The binder covers a largely helical surface, with adjoining loops, on a bacterial carboxymuconolactone decarboxylase-like domain-containing protein. It is an 87-residue minibinder that meets this surface with its strands, a helix and loops.

Target sequence: MSSGSYFPDAEVTELSPQLQKLFGKASEQLGFVPNVFSAYAHRPERFSAWFNHFRQVTEPTETLSGADREMIAVVASGINRCTYCLVSHGQALRHEMHDEANADRITFNWRHADLSNRQRAICAFVEKLTSAPSTVERSDVDALAEAGLGADDIWDVVELTAMYNFTNRISSALGIVPNAEYHSLDGAPID

Starting binder sequence: MSILEKLKEKMKKKAKEKLKNAKKEEKYIQVEIDVPDEKLDEAYDEFKDNGYKPLGAMTPDDGKEGYIELIFSTKIKNKKFLKFLKQ

Predicted complex (target, then binder):
């Protein structure tokens, strides 16, 4: 099985028991191991550090839901043209929202989606931080607060945006492609 | 020819090219197409109705303003897709 990465994928039998368990859990839940896991676990200690951080910043809160956090992923990934990240997080966004049509509109262009003022503020900030980070000012952060986000959620918006820019660049630089199984996920067959 | 009809013809060409290059064990193809921003909803509905599954969108490779690159997949044996290719 190939992640499409320019480097050899991790050999599962050579991974630590902890990482083998993580891969097994992913396989049970998704039906496959995400290609980013296989590629990144070539550097197993760094993958573990990244995944532990990823898990913390993706934990939903009342004002920054799981769907909101996946929305951040697809907005950043679309600007950076990371196909792997768009496919994987677009699928997660459809799952979290239970509104496939609106989730797909966010994926295509968030300005055309049916979003709350809070969600629009998040998307605008994510876009600016992704496209033009040096232009971000205090007023951009204040707009998030005025839209109802608390300080911890604002930190998570910033951190998630930065993290997805990081993973977008890794996936693109190393040629990581979406798993073939994503074509049939979500119980929406293409036949 | 309308913009939508031009998009449909371009999509057919791209899909046929992907089919020619598909390995025998592959069940799906992935097709990318640049569409004008104002045609996003129309293109989405048209291709979804013709057996494509939208996977995502991103900015075009060439930075072309006013366009979005749409990403679709389809099952090679999908009946709606096969009819679309024959149109």
């Amino acid at each position: 099985m190939s992640s499409g990465s320019y480097f050899p994928d991790a050999e599962v039998t050579e991974l630590s028991p902890q990482l083998q368990k993580l891969f097994g859990k992913a396989s049970e839940q998704l039906g496959f191991v995400p290609n980013v896991f296989s590629a990144y676990a070539h550097r197993p200690e760094r993958f573990s550090a990244w995944f532990n951080h990823f898990r913390q910043v993706t934990e939903p809160t009342e004002t920054l839901s799981g769907a909101d956090r996946e929305m951040i992923a697809v907005v950043a990934s679309g600007i950076n043209r990371c196909t792997y990240c768009l496919v994987s997080h677009g699928q997660a966004l459809r799952h979290e929202m239970h509104d496939e049509a609106n989730a797909d509109r966010i994926t295509f262009n968030w300005r055309h989606a049916d979003l709350s003022n809070r969600q629009r503020a998040i998307c605008a900030f994510v876009e600016k931080l992704t496209s033009a980070p040096s232009t971000v000012e205090r007023s951009d952060v204040d707009a998030l607060a005025e839209a109802g986000l608390g300080a911890d959620d604002i930190w998570d918006v910033v951190e998630l945006t930065a993290m997805y820019n990081f993973t977008n660049r890794i996936s693109s630089a190393l040629g990581i492609v979406p798993n073939a199984e994503y074509h049939s996920l979500d119980g929406a067959p293409i036949d | 020819m309308s913009i939508l009809e031009k998009l449909k013809e371009k999509m057919k060409k791209k899909a046929k090219e992907k089919l020619k290059n598909a390995k025998k064990e592959e069940k799906y193809i992935q097709v990318e197409i640049d569409v004008p921003d104002e045609k996003l909803d129309e293109a989405y509905d048209e291709f979804k109705d013709n057996g494509y599954k939208p996977l995502g969108a991103m900015t075009p490779d060439d930075g072309k303003e006013g366009y979005i690159e749409l990403i679709f997949s389809t099952k090679i044996k999908n009946k709606k897709f096969l009819k679309f290719l024959k149109q």

Every structure and binding outcome here is computed rather than measured. Mutations are always in the binder, and each variant is compared with the working design, the best so far.

Problem: Binder Ala57, in the second strand, rests against target Phe108. Is A57M predicted to be affinity-enhancing, affinity-reducing or affinity-neutral?

Solution: Affinity-reducing, so the starting sequence remains the working design. No reliable bound structure emerges. Methionine may be too long for the space beside the target's aromatic ring.

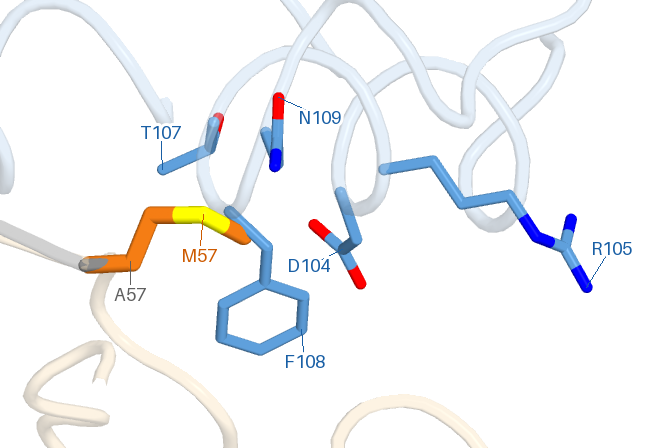
A57M near target Thr107 and Phe108, with the old side chain gray, the new one orange and target residues blue. Here and below, any dashes link polar atoms that lie close in one sampled model; the text goes by what most predictions agree on, which may be fewer bonds.

Problem: In the binder's third strand, Ser73 touches and hydrogen-bonds to target His183, while Lys75 has no steady partner. Is S73E/K75F modelled as a tighter or looser binder than the working design?

Solution: Looser, and it is dropped. Its placement is uncertain. Glutamate may fail to replace the small hydroxyl beside the histidine, but either mutation could be responsible.

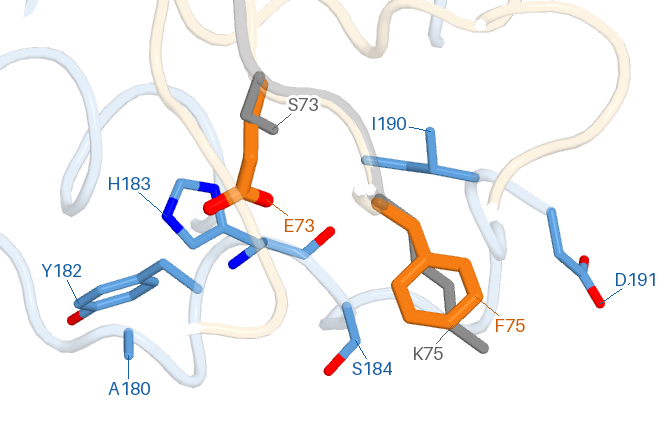
S73E/K75F with target His183, Ile190 and Asp191.

Problem: Binder Gly51 lies in a loop without lasting target contact. Does G51I improve predicted binding?

Solution: No, it worsens, and glycine stays. There is no dependable pose, and contacts do not explain the loss. The loop may need a backbone shape that branched isoleucine adopts poorly.

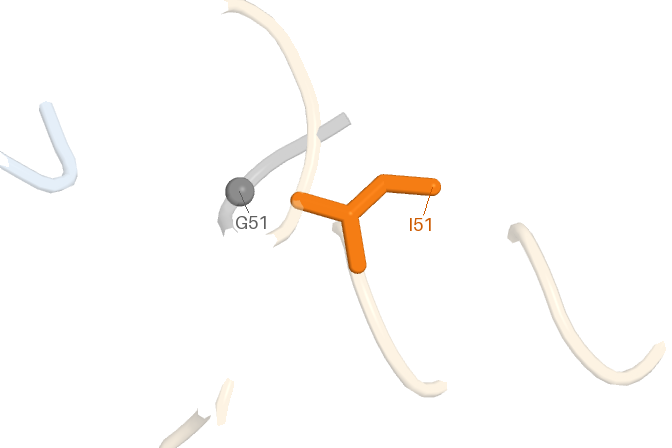
The G51I site in the binder.

Problem: Binder Met58, in the second strand, lies against target Gly78, Arg81 and Leu86, and binder Ser73 bonds to target His183. How is M58Y/S73N categorised for predicted affinity?

Solution: Affinity-reducing, and neither mutation is kept. The complex is not confidently modelled. A rigid tyrosine may fit poorly where methionine can bend, or asparagine may disturb the hydrogen bond.

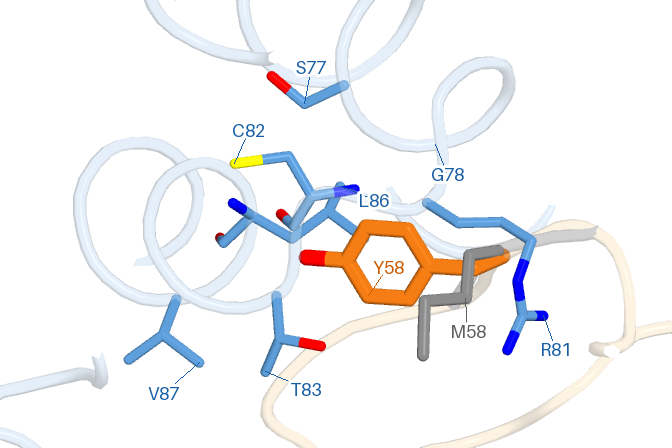
M58Y with target Gly78, Arg81 and Leu86.

Problem: Binder Lys53, in the second strand, hydrogen-bonds to the backbone of target Tyr182 and Leu185. Binder Leu70, in the third, touches target Phe108. Is K53W/L70V expected to bind more tightly or more loosely?

Solution: More loosely, so the working design stands. No clear binding mode appears. Tryptophan lacks lysine's flexible reach and charged tip, and valine is shorter than leucine, so either contact could suffer.

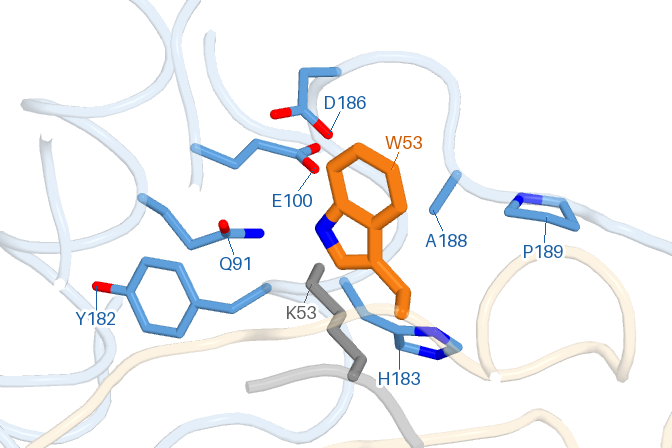
K53W with target Tyr182, His183 and Asp186.

Problem: Tyr28, in the binder's first strand, leans on target His183, and binder loop residue Asp61 forms a salt bridge with target Arg81. Does Y28Q/D61N make computed binding better?

Solution: No, it stays about the same, and the pair is not adopted. Binder Gln28 still touches the histidine and hydrogen-bonds to the backbone of target Ala180, while binder Asn61 touches the arginine without a salt bridge. Binder Ala57 gains a backbone hydrogen bond with target Thr107, and binder Ser73 loses its bond to the histidine. These changes may cancel, or each may matter little.

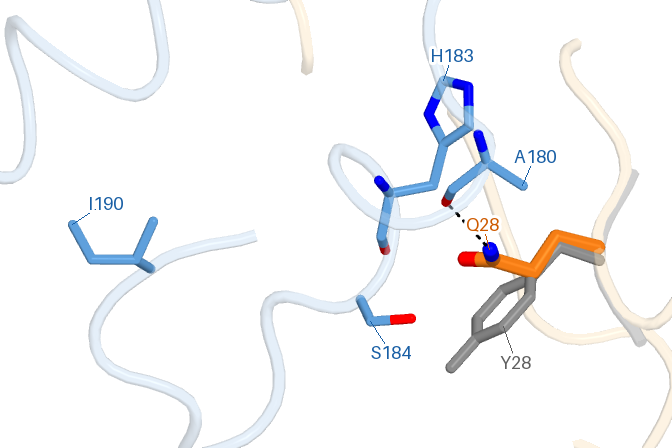
Y28Q with target Ala180 and His183.

Problem: Binder Lys53 bonds to the target backbone, and binder loop residue Thr59 hydrogen-bonds with target Gly78, Ile79 and Arg81. Does K53S/T59S enhance, reduce or preserve predicted affinity?

Solution: It reduces it and is set aside, with no trustworthy pose. Serine probably cannot span the distance lysine does, although losing threonine's methyl group could also unsettle the loop.

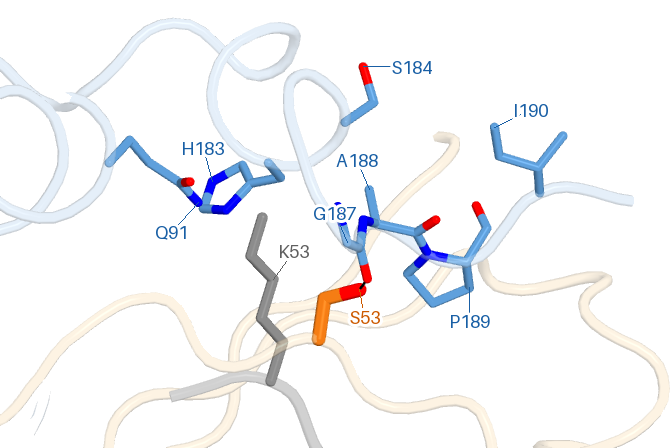
K53S with target Gln91, His183 and Ser184.

Problem: Binder Ala57 meets target Phe108, and binder Ser73 meets target His183. Relative to the working design, is A57L/S73H predicted to be tighter or looser?

Solution: Looser, so both small residues remain. The bound arrangement is unresolved. Crowding is plausible at either site, and at position 57 it would agree with A57M.

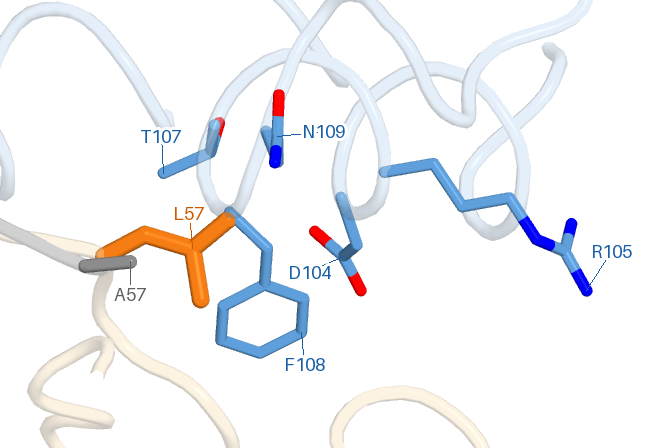
A57L with target Asp104, Thr107 and Phe108.

Problem: Leu40, in the binder's second helix, grazes target Asn109 and His112, while binder Ala57 sits against target Phe108. Does L40T/A57L help modelled binding?

Solution: No, binding is predicted to fall, and the variant is discarded without a convincing pose. Bulk at position 57 is again a suspect, though threonine, which suits helices less well than leucine, may contribute.

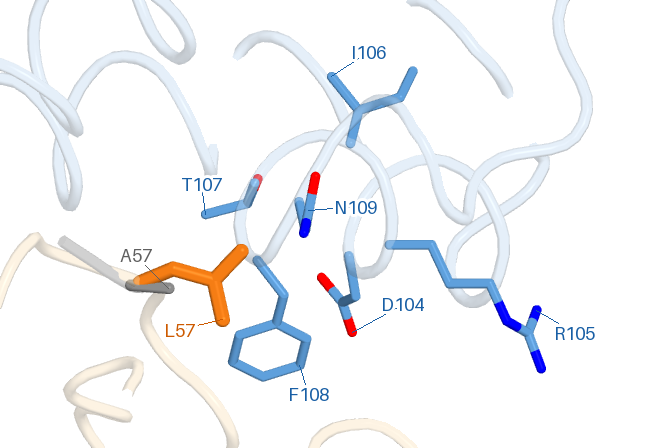
A57L with target Ile106, Phe108 and Asn109.

Problem: Binder Asp41, in the second helix, and Glu69, in the third strand, form salt bridges with target Arg105 and Arg81, respectively. Is D41I/E69I affinity-enhancing, affinity-reducing or affinity-neutral in the prediction?

Solution: Affinity-reducing, so both acids stay. The variant cannot be placed reliably. Isoleucine cannot balance an arginine's charge, which likely matters at one site or both.

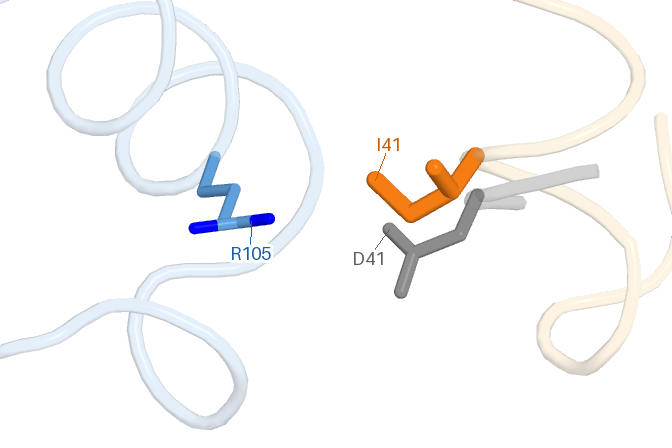
D41I with target Arg105.

Problem: Asp45, in the binder's second helix, has no stable target contact, while binder Asp61 pairs with target Arg81. Is D45F/D61A a tighter or looser binder in the model?

Solution: Far tighter, and it becomes the working design. Binder Phe45 settles against target Ala101, while binder Ala61 only brushes the arginine. Binder Leu40 gains contact with target Phe108, and binder Ala57 with target Thr107. Added nonpolar packing along the target helix is a plausible cause, but neither mutation is tested alone.

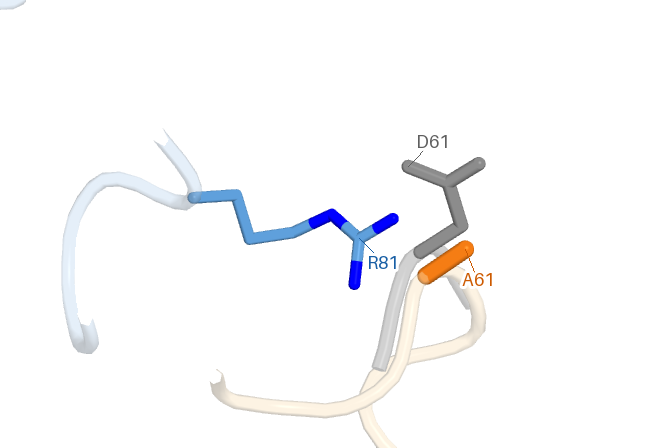
D61A with target Arg81.

Problem: Pro54, in the binder's second strand, hydrogen-bonds through its backbone to target Arg94. Does P54F strengthen predicted binding?

Solution: Yes, by a large margin, and it joins the working design. In place of that bond, binder Phe54 presses against target Asp104, Thr107 and Phe108. Its ring probably buries more of this helical surface, and removing proline may also ease the strand's geometry.

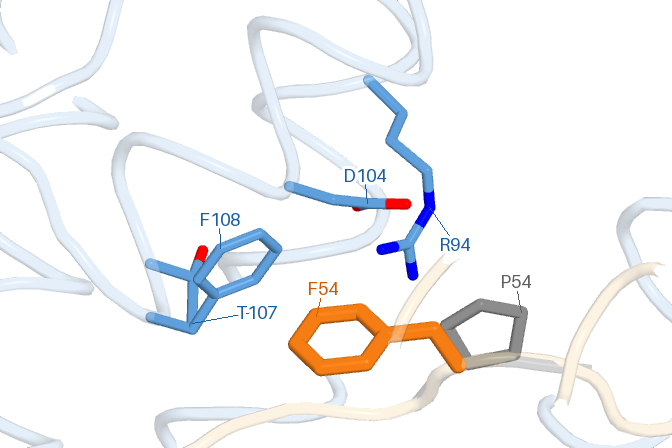
P54F with target Arg94, Asp104, Thr107 and Phe108.

Problem: Binder loop residue Asn78 now only skims target Ile190. Which category of predicted affinity change fits N78V?

Solution: Affinity-reducing, so asparagine is retained. Binder Val78 finds no consistent partner, although binder Lys53 gains contact with target His183. These contacts leave the decline unexplained; the loop may prefer a polar residue.

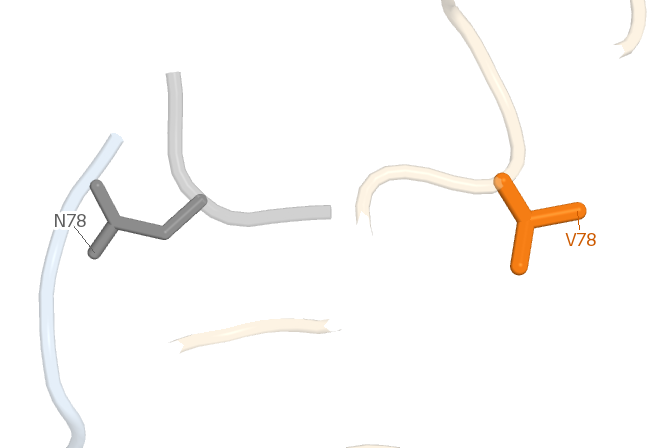
The N78V site in the binder.

Problem: Binder Ala57 touches target Thr107 and Phe108, and binder Lys75 now forms a salt bridge with target Asp191. Is A57Q/K75S computed to bind more tightly or more loosely?

Solution: Far more loosely, and it is rejected. Binder Gln57 keeps both contacts and hydrogen-bonds to the threonine's backbone, but binder Ser75 scarcely reaches target Pro189, Ile190 and Asp191. Binder Phe54 gains a backbone bond to target Arg94, and binder Leu55 meets target Val87. Meanwhile, binder Met58 loses contact with target Gly78, and binder Thr59 loses its bond to target Ile79. The missing salt bridge, a strand displaced by glutamine, or both could outweigh the gains.

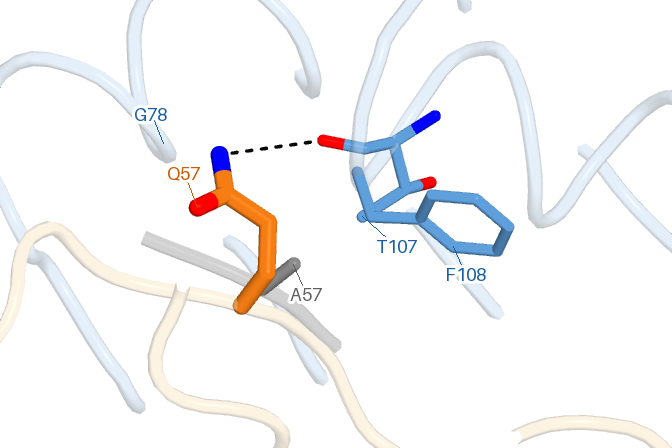
A57Q with target Gly78, Thr107 and Phe108.

Problem: Binder Ala61 makes only glancing contact with target Arg81. Is A61Q expected to improve binding?

Solution: No, predicted binding is about the same, and alanine stays. Binder Gln61 lies against that arginine and binder Asp41 adds packing with target Arg105, while binder Lys53 loses its bond to target Tyr182. As Y28Q/D61N also suggests, position 61 seems tolerant.

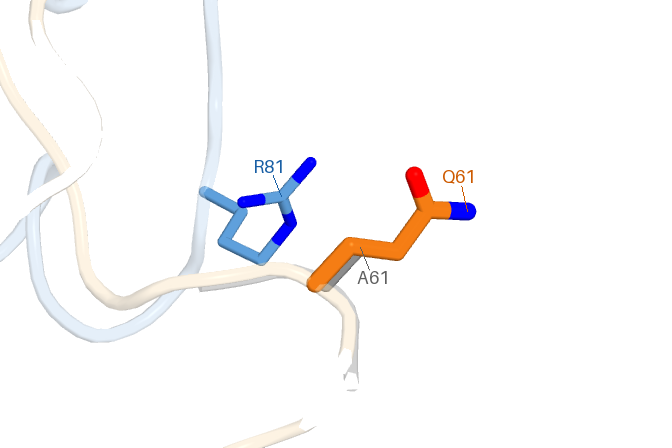
A61Q with target Arg81.

The best design overall is D45F/P54F/D61A, which has a confidently modelled interface and is predicted to bind far better than the start.

Its sequence: MSILEKLKEKMKKKAKEKLKNAKKEEKYIQVEIDVPDEKLDEAYFEFKDNGYKFLGAMTPADGKEGYIELIFSTKIKNKKFLKFLKQ

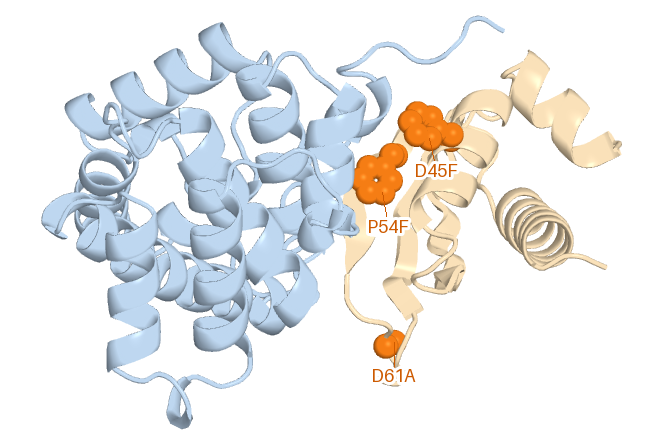
The whole final complex, with the target pale blue, the binder pale orange and the side chains changed by D45F/P54F/D61A as orange spheres.

The predictions favor nonpolar coverage of the target helix around Phe108, whose ring is met by binder Leu40, Tyr44, Phe54, Ala57 and Leu70. Phenylalanine at binder position 54 has the clearest support. Binder Phe45, which rests on target Arg105 in the final complex, is supported only together with D61A. Position 57 appears to need a small side chain, since every variant enlarging it fares worse.

Around this center, the favored binder keeps flexible Met58, hydrogen-bonding Thr59, acids at 41 and 69 facing target Arg105 and Arg81, and a small hydroxyl at 73 beside target His183. Its lysines at 53 and 75 reach the backbone of target Tyr182 and the charge of target Asp191. These preferences rest on paired mutations, so each is tentative, while position 61 seems to need no charge. The predictions argue against crowding position 57, stripping both acids at 41 and 69, or placing branched hydrophobic residues at binder loop positions 51 and 78.